Q: One leucine on the target has three of the binder's aromatic side chains against it. What surrounds it? The target is a bacterial TfoX N-terminal domain-containing protein, and the binder is a nanobody.

Target: MPDHPTDLFHDVATTALTQPGVATGTMMGFPCLRVGGAFFASCDHRTGDLIVKLPRHRVEQLIDAGRGKPFAPAGRTFREWVLIDDRDEARWVGLIDEARRFVSGQS

Starting binder: QVQLQESGGGLVEAGGSLRLSCLGSGLISSYRAIGWFRQAPGKEREFVASIRSADGITNYADSVKGRFTISRDNAKNTVYLQMSSLKPEDTAVYYCAGFKWPYDWVWGQGTQVTVSS

The predicted pose of the binder on its target:
């Protein structure tokens, strides 16, 4: 059976969903994770690439290191979101948790 | 929707062992993950362990690592929590739960574990 492009995101998301206050959602048709009503992680529904919300300096650091790409839907760059197009599951789990902590600290 | 039923709880002395079972009314593999959570009196429900249906990858809370083991027997449609080196602090109602996107966790009714000193 063919794997859906978003299967990795859905699987690794189960780790984040064990944390208090974390719930599912959708953002413009993309599956998302939210905490306290704020989105912190998603995936591109076509490619399955991970998209996470991180502080601007962290996003820049990842992009400069070649470890992330700008998230720029419709050509508009979102400076606190970064696209991750590898398939390193342990890395994804870590980045999603980093994003959860960032967004939780903004309240 | 697959319903989950816990069993195997009881009273056990500190240092002892106990195995909890979680049986589904239908295939538990229809959930993306099965987890165990627990709630002690006066505390919020907390994560204990989980196992992913597709690949069997497990995850544990730090407080139980090295003492608890989650496992799955597909032939019996059952997920187990093997608890060893039990402490009074492990006393809680233990819940089995299943997760399927985009819904929230689906909870069992719970089974009481009491660890006496």
């Amino acid at each position: 059976m063919p794997d859906h492009p978003t299967d990795l995101f859905h699987d690794v998301a189960t780790t984040a969903l064990t944390q208090p206050g974390v719930a599912t959602g959708t953002m413009m048709g993309f599956p998302c994770l939210r905490v306290g009503g704020a989105f912190f992680a998603s995936c591109d529904h076509r490619t399955g690439d991970l998209i996470v919300k991180l502080p601007r300096h962290r996003v820049e650091q990842l992009i400069d290191a070649g470890r992330g790409k700008p998230f720029a839907p419709a050509g508009r760059t979102f400076r606190e979101w970064v696209l991750i197009d590898d398939r390193d599951e342990a890395r994804w789990v870590g980045l999603i948790d980093e994003a959860r902590r960032f967004v939780s600290g903004q309240s | 929707q697959v319903q989950l039923q816990e069993s195997g709880g009881g009273l056990v002395e500190a240092g002892g062992s106990l195995r909890l079972s979680c049986l589904g009314s239908g295939l538990i593999s229809s959930y993306r993950a099965i987890g165990w959570f627990r709630q002690a009196p006066g505390k919020e429900r907390e994560f204990v362990a989980s196992i992913r249906s597709a690949d069997g990858i497990t995850n544990y809370a730090d407080s139980v690592k090295g003492r608890f083991t989650i496992s799955r027997d597909n032939a019996k449609n059952t997920v187990y929590l093997q608890m060893s080196s039990l402490k009074p602090e492990d006393t809680a109602v233990y819940y089995c739960a299943g997760f399927k996107w985009p819904y929230d966790w689906v909870w069992g009714q719970g089974t009481q574990v009491t660890v006496s000193s």

A: That is target Leu17, on a helix, met by Phe99, Trp101 and Trp105 of the binder's CDR3 loop. Binder Arg32 and Arg52 face the target's acidic Asp7, Asp11 and Glu89, while framework Phe37 and Phe47 rest on target Thr18. Numbering runs sequentially along each chain, not by an antibody scheme. No binder here has been made or tested; structures and outcomes alike are computed. Each mutant is compared with the parent sequence, meaning the best design so far.

Q: How would you characterise the impact of Asn59 to Leu on the bound state?

A: The predicted bound state is essentially unaltered. In CDR2, Asn59 only grazes target Thr15 and Thr18. Leucine settles against Thr15, but binder Trp101 loses contact with target Leu17, so gain and loss may cancel. The replacement is not kept.

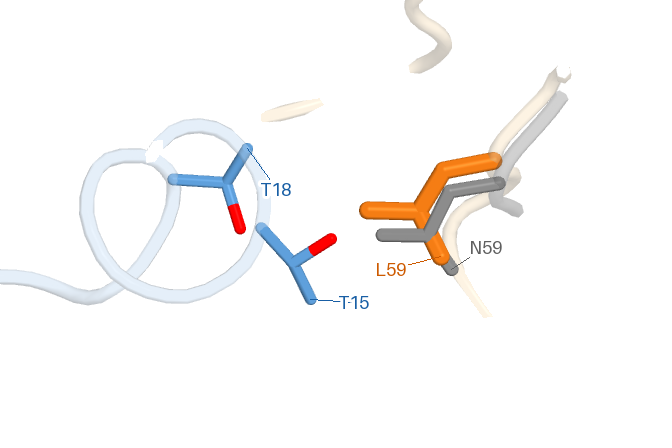
Asn59 to Leu, with the old side chain gray, the new one orange, and target Thr15 and Thr18 blue. The close-ups each come from a single predicted structure, whose polar contacts are dashed; the text counts only contacts that most of the models share.

Q: What do Phe99 to Met, Trp101 to Thr and Trp105 to Leu together do to affinity?

A: They sharply reduce predicted affinity. All three CDR3 rings around target Leu17 go, including Trp101, which also reaches target Phe9, His10, Thr24, Pro31, Cys32 and Leu33. The mutant cannot be placed reliably on the target. Lost nonpolar surface is a likely cause, though no single replacement can be blamed.

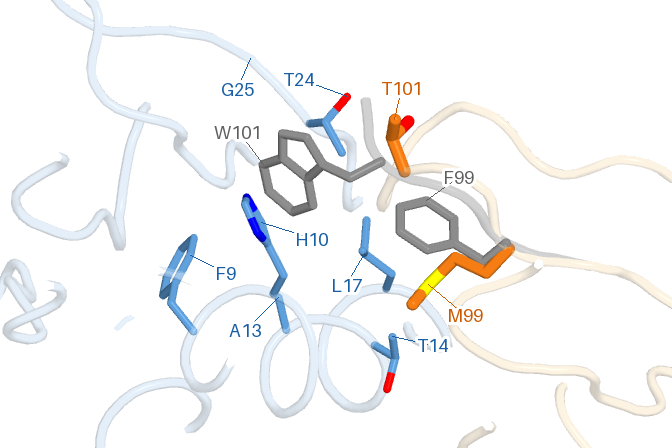
Trp101 to Thr and Phe99 to Met, laid onto the parent's pose near target Phe9, His10, Leu17 and Thr24.

Q: Does Asn59 to Lys reduce binding to the target?

A: Yes, it reduces predicted binding. Like leucine, lysine lies against target Thr15 while binder Trp101 loses Leu17. Binder Phe99 gains target Thr14, and binder Asp104 gains target Ala23 and a hydrogen bond to the Thr24 backbone. These contacts do not explain the decline.

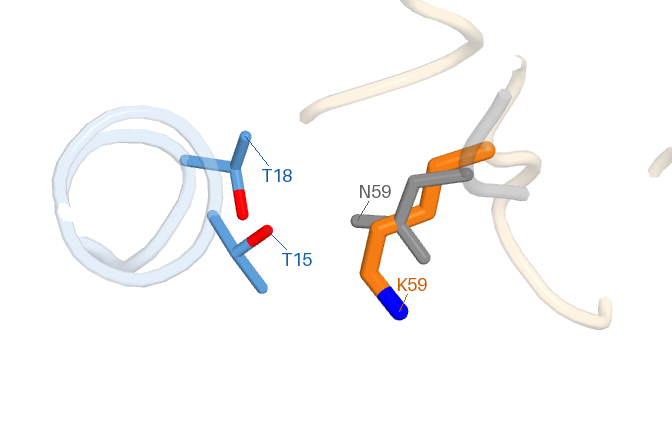
Asn59 to Lys beside target Thr15 and Thr18.

Q: What happens to binding when the binder carries Ala33 to Leu, Ile57 to Thr and Asp104 to Glu?

A: Binding is predicted to deteriorate. In CDR1, Leu33 meets target Thr14 as alanine does. Thr57 in CDR2 gives up a faint contact with target Glu89, and Glu104 in CDR3 just brushes target Thr24. Binder Trp105 loses its hydrogen bond to the target Leu17 backbone, which may contribute, but the responsible replacement is unclear.

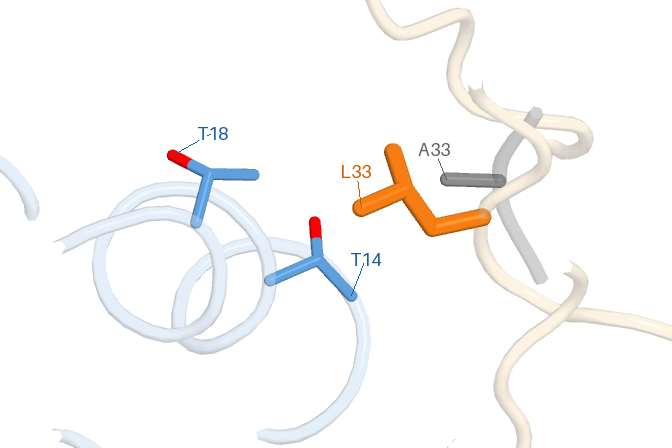
Ala33 to Leu beside target Thr14 and Thr18.

Q: How does Arg32 to Asn affect the bound state?

A: The modelled bound state is stabilised, and this mutant becomes the parent sequence. Arg32 in CDR1 forms salt bridges with target Asp7 and Asp11 and leans on His10, whereas asparagine makes a hydrogen bond to Asp11. Meanwhile binder Trp101 gains a hydrogen bond to His10, and Phe99 reaches target Thr14. The shorter side chain may let CDR3 sit better on the helix, outweighing the lost salt bridges.

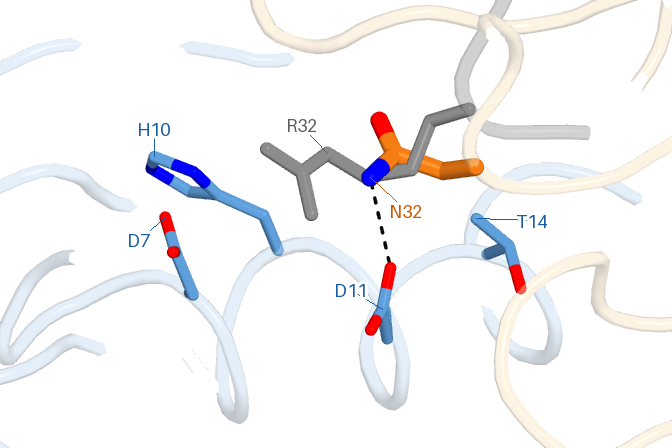
Arg32 to Asn beside target Asp7, His10, Asp11 and Thr14.

Q: What do Ala54 to Val, Asn59 to Asp and Pro102 to Leu do to affinity?

A: They greatly reduce computed affinity, leaving no dependable bound arrangement. The two CDR2 residues have only marginal contacts in the parent, while Pro102 in CDR3 makes a backbone hydrogen bond to target Thr24. Removing proline could loosen that loop, and aspartate adds negative charge near an acidic surface, but neither effect is isolated.

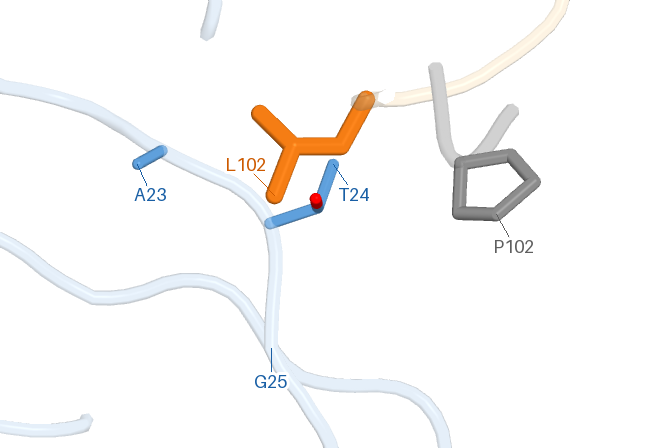
Pro102 to Leu, laid onto the parent's pose near target Ala23, Thr24 and Gly25.

Q: Does Phe99 to Met alone reduce binding?

A: Yes, predicted binding falls steeply. The phenyl ring lies across target Thr14, Leu17 and Thr24, and with methionine no convincing complex emerges. Methionine is also nonpolar but more flexible, so hydrophobicity alone seems insufficient here.

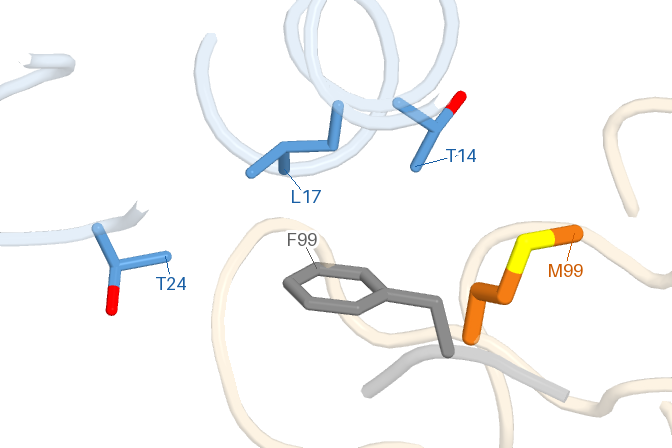
Phe99 to Met, laid onto the parent's pose near target Thr14, Leu17 and Thr24.

Q: What happens to binding when the binder carries Arg52 to Lys?

A: Binding is expected to deteriorate severely. Arg52 in CDR2 rests against target Asp11 and forms a salt bridge with Glu89. Lysine keeps the charge, yet the binder's placement becomes uncertain. Arginine's longer reach and flat guanidinium group, which can donate several hydrogen bonds, probably matter.

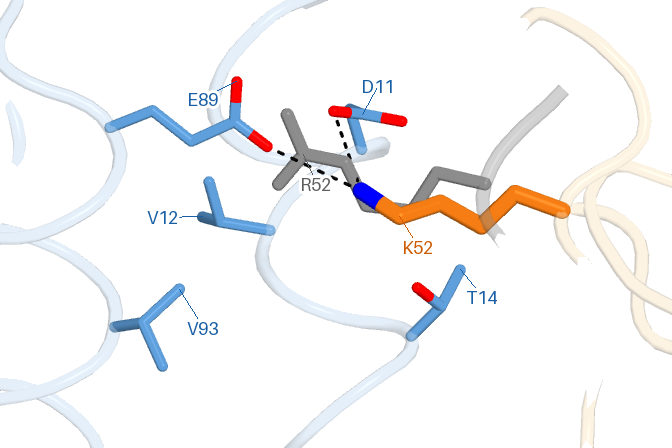
Arg52 to Lys with target Asp11, Val12, Thr14, Glu89 and Val93.

Q: How would you characterise the impact of Phe99 to Tyr on the bound state?

A: The predicted bound state is strongly destabilised. Tyrosine keeps target Leu17 but loses Thr14 and Thr24. It differs only by a hydroxyl, so the site may lack room or a hydrogen-bonding partner at the ring's tip.

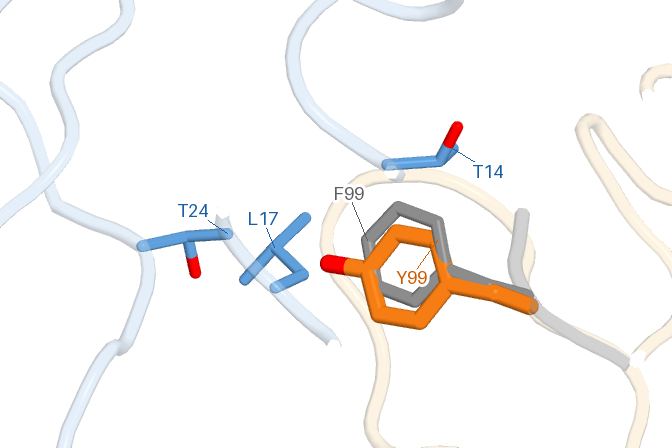
Phe99 to Tyr beside target Thr14, Leu17 and Thr24.

Q: What does Trp101 to Arg do to affinity?

A: It drastically reduces predicted affinity. Trp101 fits between the target's helix, at Phe9, His10, Ala13 and Leu17, and its strands, at Thr24, Pro31, Cys32 and Leu33. It also hydrogen-bonds to His10. Arginine yields no trustworthy complex, plausibly because it brings a charge into a largely nonpolar pocket and cannot match the ring's shape.

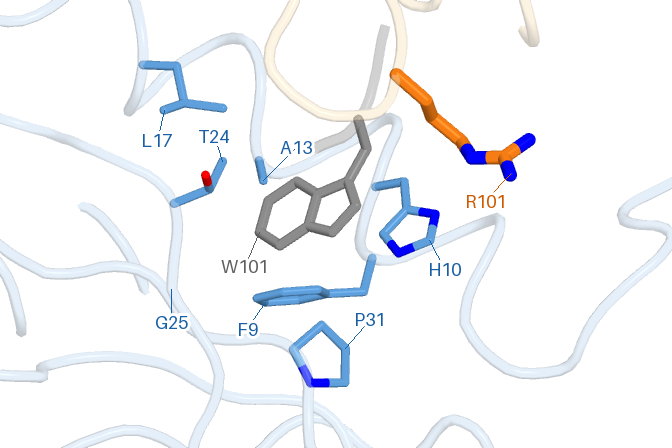
Trp101 to Arg, laid onto the parent's pose near target Phe9, His10, Leu17 and Pro31.

Q: Does Trp101 to Ser reduce binding?

A: Yes, modelled binding drops heavily, again without a well-defined position on the target. Serine is uncharged but far too small to span helix and strands, which suggests that the pocket needs filling.

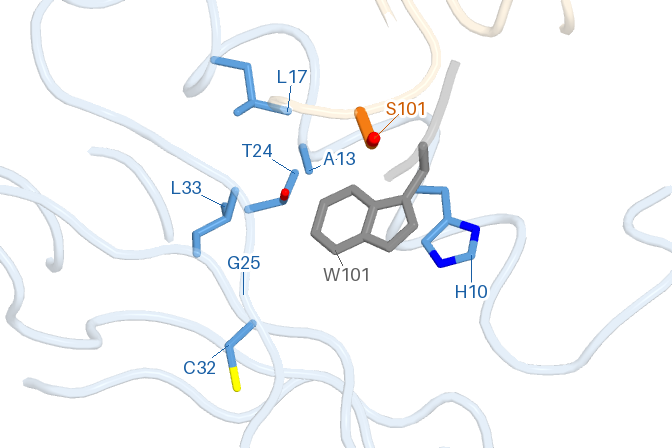
Trp101 to Ser, laid onto the parent's pose near target His10, Ala13, Cys32 and Leu33.

Q: What happens to binding when the binder carries Arg52 to Trp?

A: Predicted binding deteriorates. The binder docks differently, with Trp52 against target Met28 and His45 instead of Asp11 and Glu89. A bulky neutral ring cannot make the salt bridge, and the alternative arrangement apparently does not compensate.

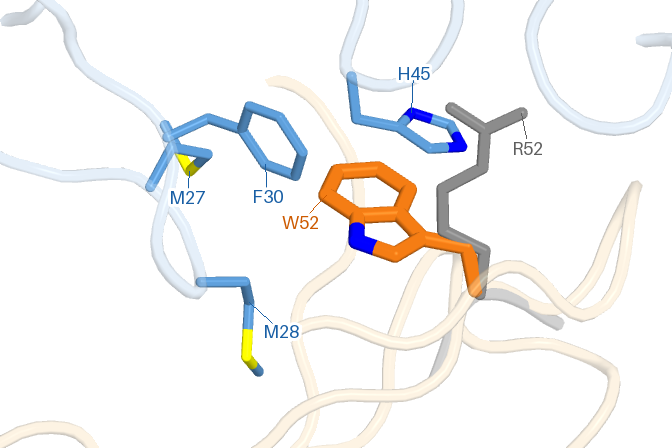
Arg52 to Trp, with the parent laid onto the mutant's pose near target Met27, Met28, Phe30 and His45.

Q: How do Trp101 to Thr, Tyr103 to Phe and Trp105 to Leu affect the bound state?

A: The computed bound state is greatly destabilised, with no reliable fit. Tyr103 in CDR3 has no lasting target contact in the parent, whereas Trp105 covers target Leu17 and Thr18 and hydrogen-bonds to the Leu17 backbone, which a leucine side chain cannot do. Losing Trp101 could account for the whole drop, so the separate worth of Trp105 stays unknown.

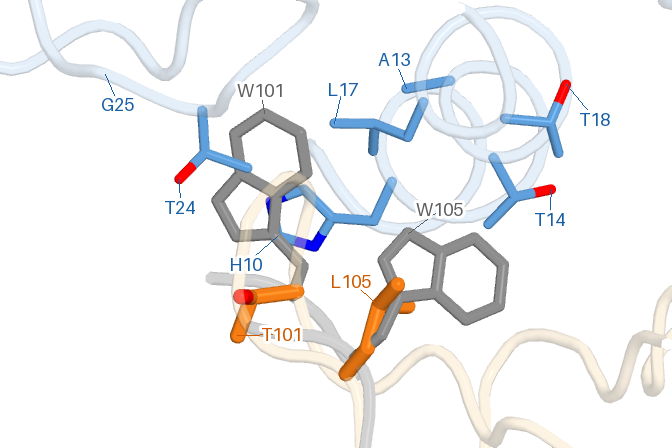
Trp101 to Thr and Trp105 to Leu, laid onto the parent's pose near target His10, Leu17, Thr18 and Thr24.

Q: What do Ala33 to Gly, Phe99 to His and Pro102 to Tyr do to affinity?

A: They reduce predicted affinity by a wide margin, and the complex becomes uncertain. Glycine removes the methyl group resting on target Thr14, histidine offers a more polar ring to target Leu17, and tyrosine frees the backbone that bonds to target Thr24. Any of these could contribute.

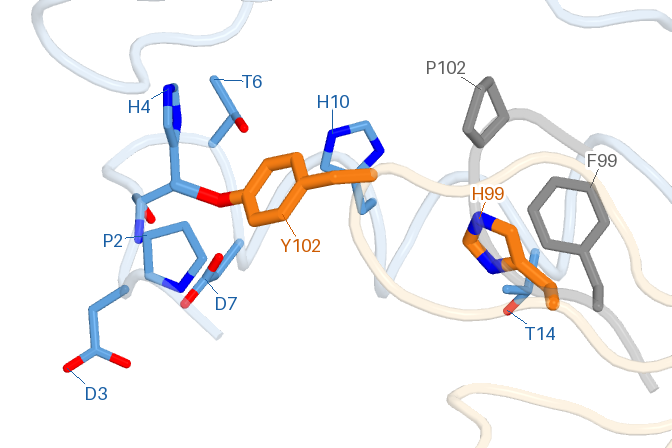
Phe99 to His and Pro102 to Tyr with target residues including His4, Asp7, His10 and Thr14.

Q: Does Asp104 to Pro reduce binding?

A: No, it increases predicted binding, and Pro104 joins Asn32 in the parent sequence. Neither residue at this CDR3 position touches the target consistently, so contacts do not explain the gain. Proline may stiffen the loop in a useful shape, or removing a negative charge may ease the approach to an acidic site.

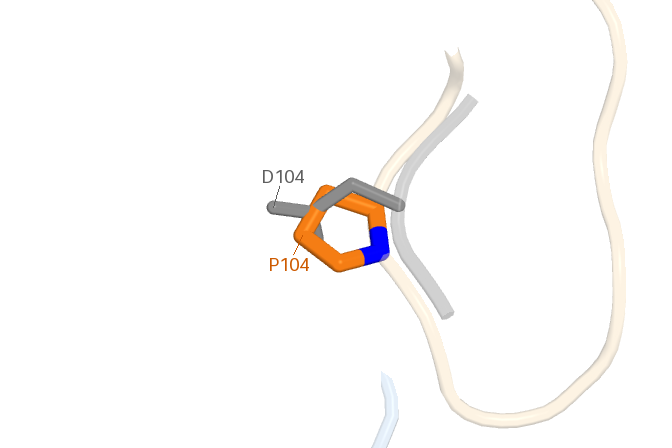
Asp104 to Pro, with no target residue near enough to be drawn.

Q: What happens to binding when the binder carries Ala54 to Arg, Ile57 to Arg and Phe99 to Thr?

A: Binding is predicted to improve, and all three enter the parent sequence. In CDR2, Ala54 and Ile57 only skim target Asp11 and Glu89. Arg54 now lies against target Asp7 and forms a salt bridge with Asp11, while Arg57 forms one with Glu89. Thr99 keeps target Thr14 but gives up Leu17 and Thr24. The hydrogen bonds from binder Asn32 and Trp101 also go, as does binder Phe37's contact with target Thr18. The new charge pairs plausibly outweigh these losses, but no replacement is isolated, so threonine may be helpful or merely tolerated.

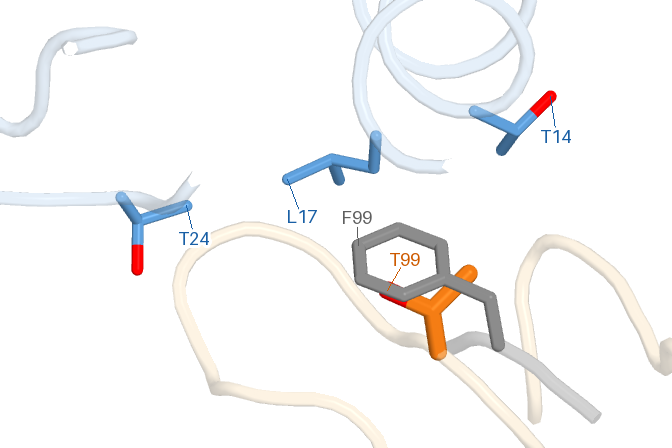
Phe99 to Thr beside target Thr14, Leu17 and Thr24.

Q: How would you characterise the impact of Asn32 to Pro on the bound state?

A: The modelled bound state is severely destabilised. Asn32 now only brushes target His10 and Thr14, proline still grazes Thr14, and binder Arg54 even gains packing against target Asp11. Such small shifts do not explain the drop. Proline's restricted backbone, which lacks an amide hydrogen, may distort CDR1.

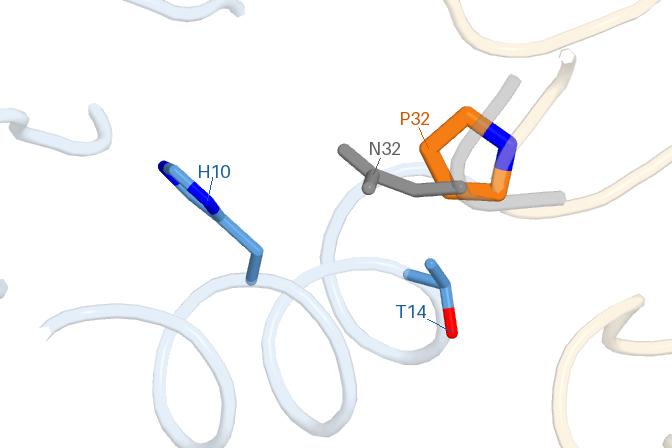
Asn32 to Pro beside target His10 and Thr14.

Q: What does Arg52 to Ile do to affinity?

A: It reduces predicted affinity. Isoleucine meets target Thr14 but loses the Asp11 contact and the Glu89 salt bridge. Even with Arg54 and Arg57 nearby on the binder, this position appears to prefer arginine.

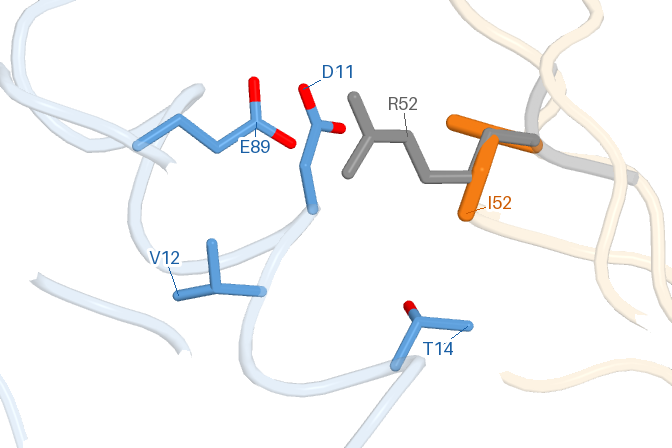
Arg52 to Ile beside target Asp11, Val12, Thr14 and Glu89.

Q: Which design comes out best overall?

A: The one carrying Arg32 to Asn, Ala54 to Arg, Ile57 to Arg, Phe99 to Thr and Asp104 to Pro. It is predicted to bind far better than the start, with a confidently modelled interface.

Final binder: QVQLQESGGGLVEAGGSLRLSCLGSGLISSYNAIGWFRQAPGKEREFVASIRSRDGRTNYADSVKGRFTISRDNAKNTVYLQMSSLKPEDTAVYYCAGTKWPYPWVWGQGTQVTVSS

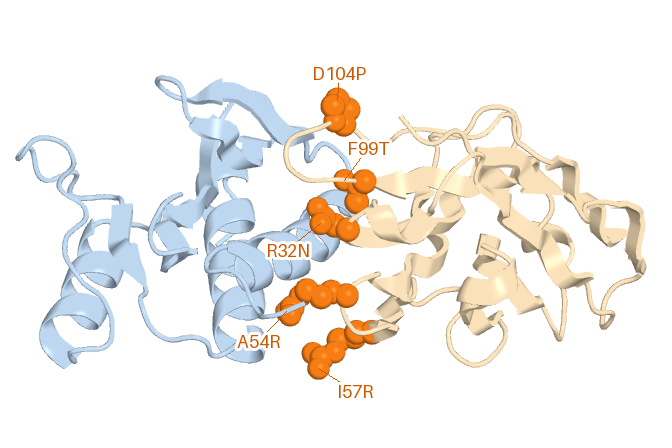
The whole final complex, with the target pale blue, the binder pale orange and side chains that differ from the start as orange spheres.

Q: What does this target want from a binder?

A: The predictions favor tryptophan at binder position 101, filling the pocket between helix and strands, and arginine at 52, facing target Asp11 and Glu89. Arginines at 54 and 57 extend that charge pairing, though their benefit appears only alongside Thr99. Binder Pro102 and Trp105 supply hydrogen bonds to target Thr24 and Leu17, and binder Ala33 and Phe47 cover target Thr14 and Thr18, but none is varied alone. Asparagine is favored at 32 and proline at 104.

The predictions argue against arginine or serine at 101, lysine, tryptophan or isoleucine at 52, proline at 32 and lysine at 59. They also warn against trusting chemical resemblance at 99, where methionine and tyrosine are poor substitutes for phenylalanine, yet small threonine is accommodated together with the added CDR2 arginines.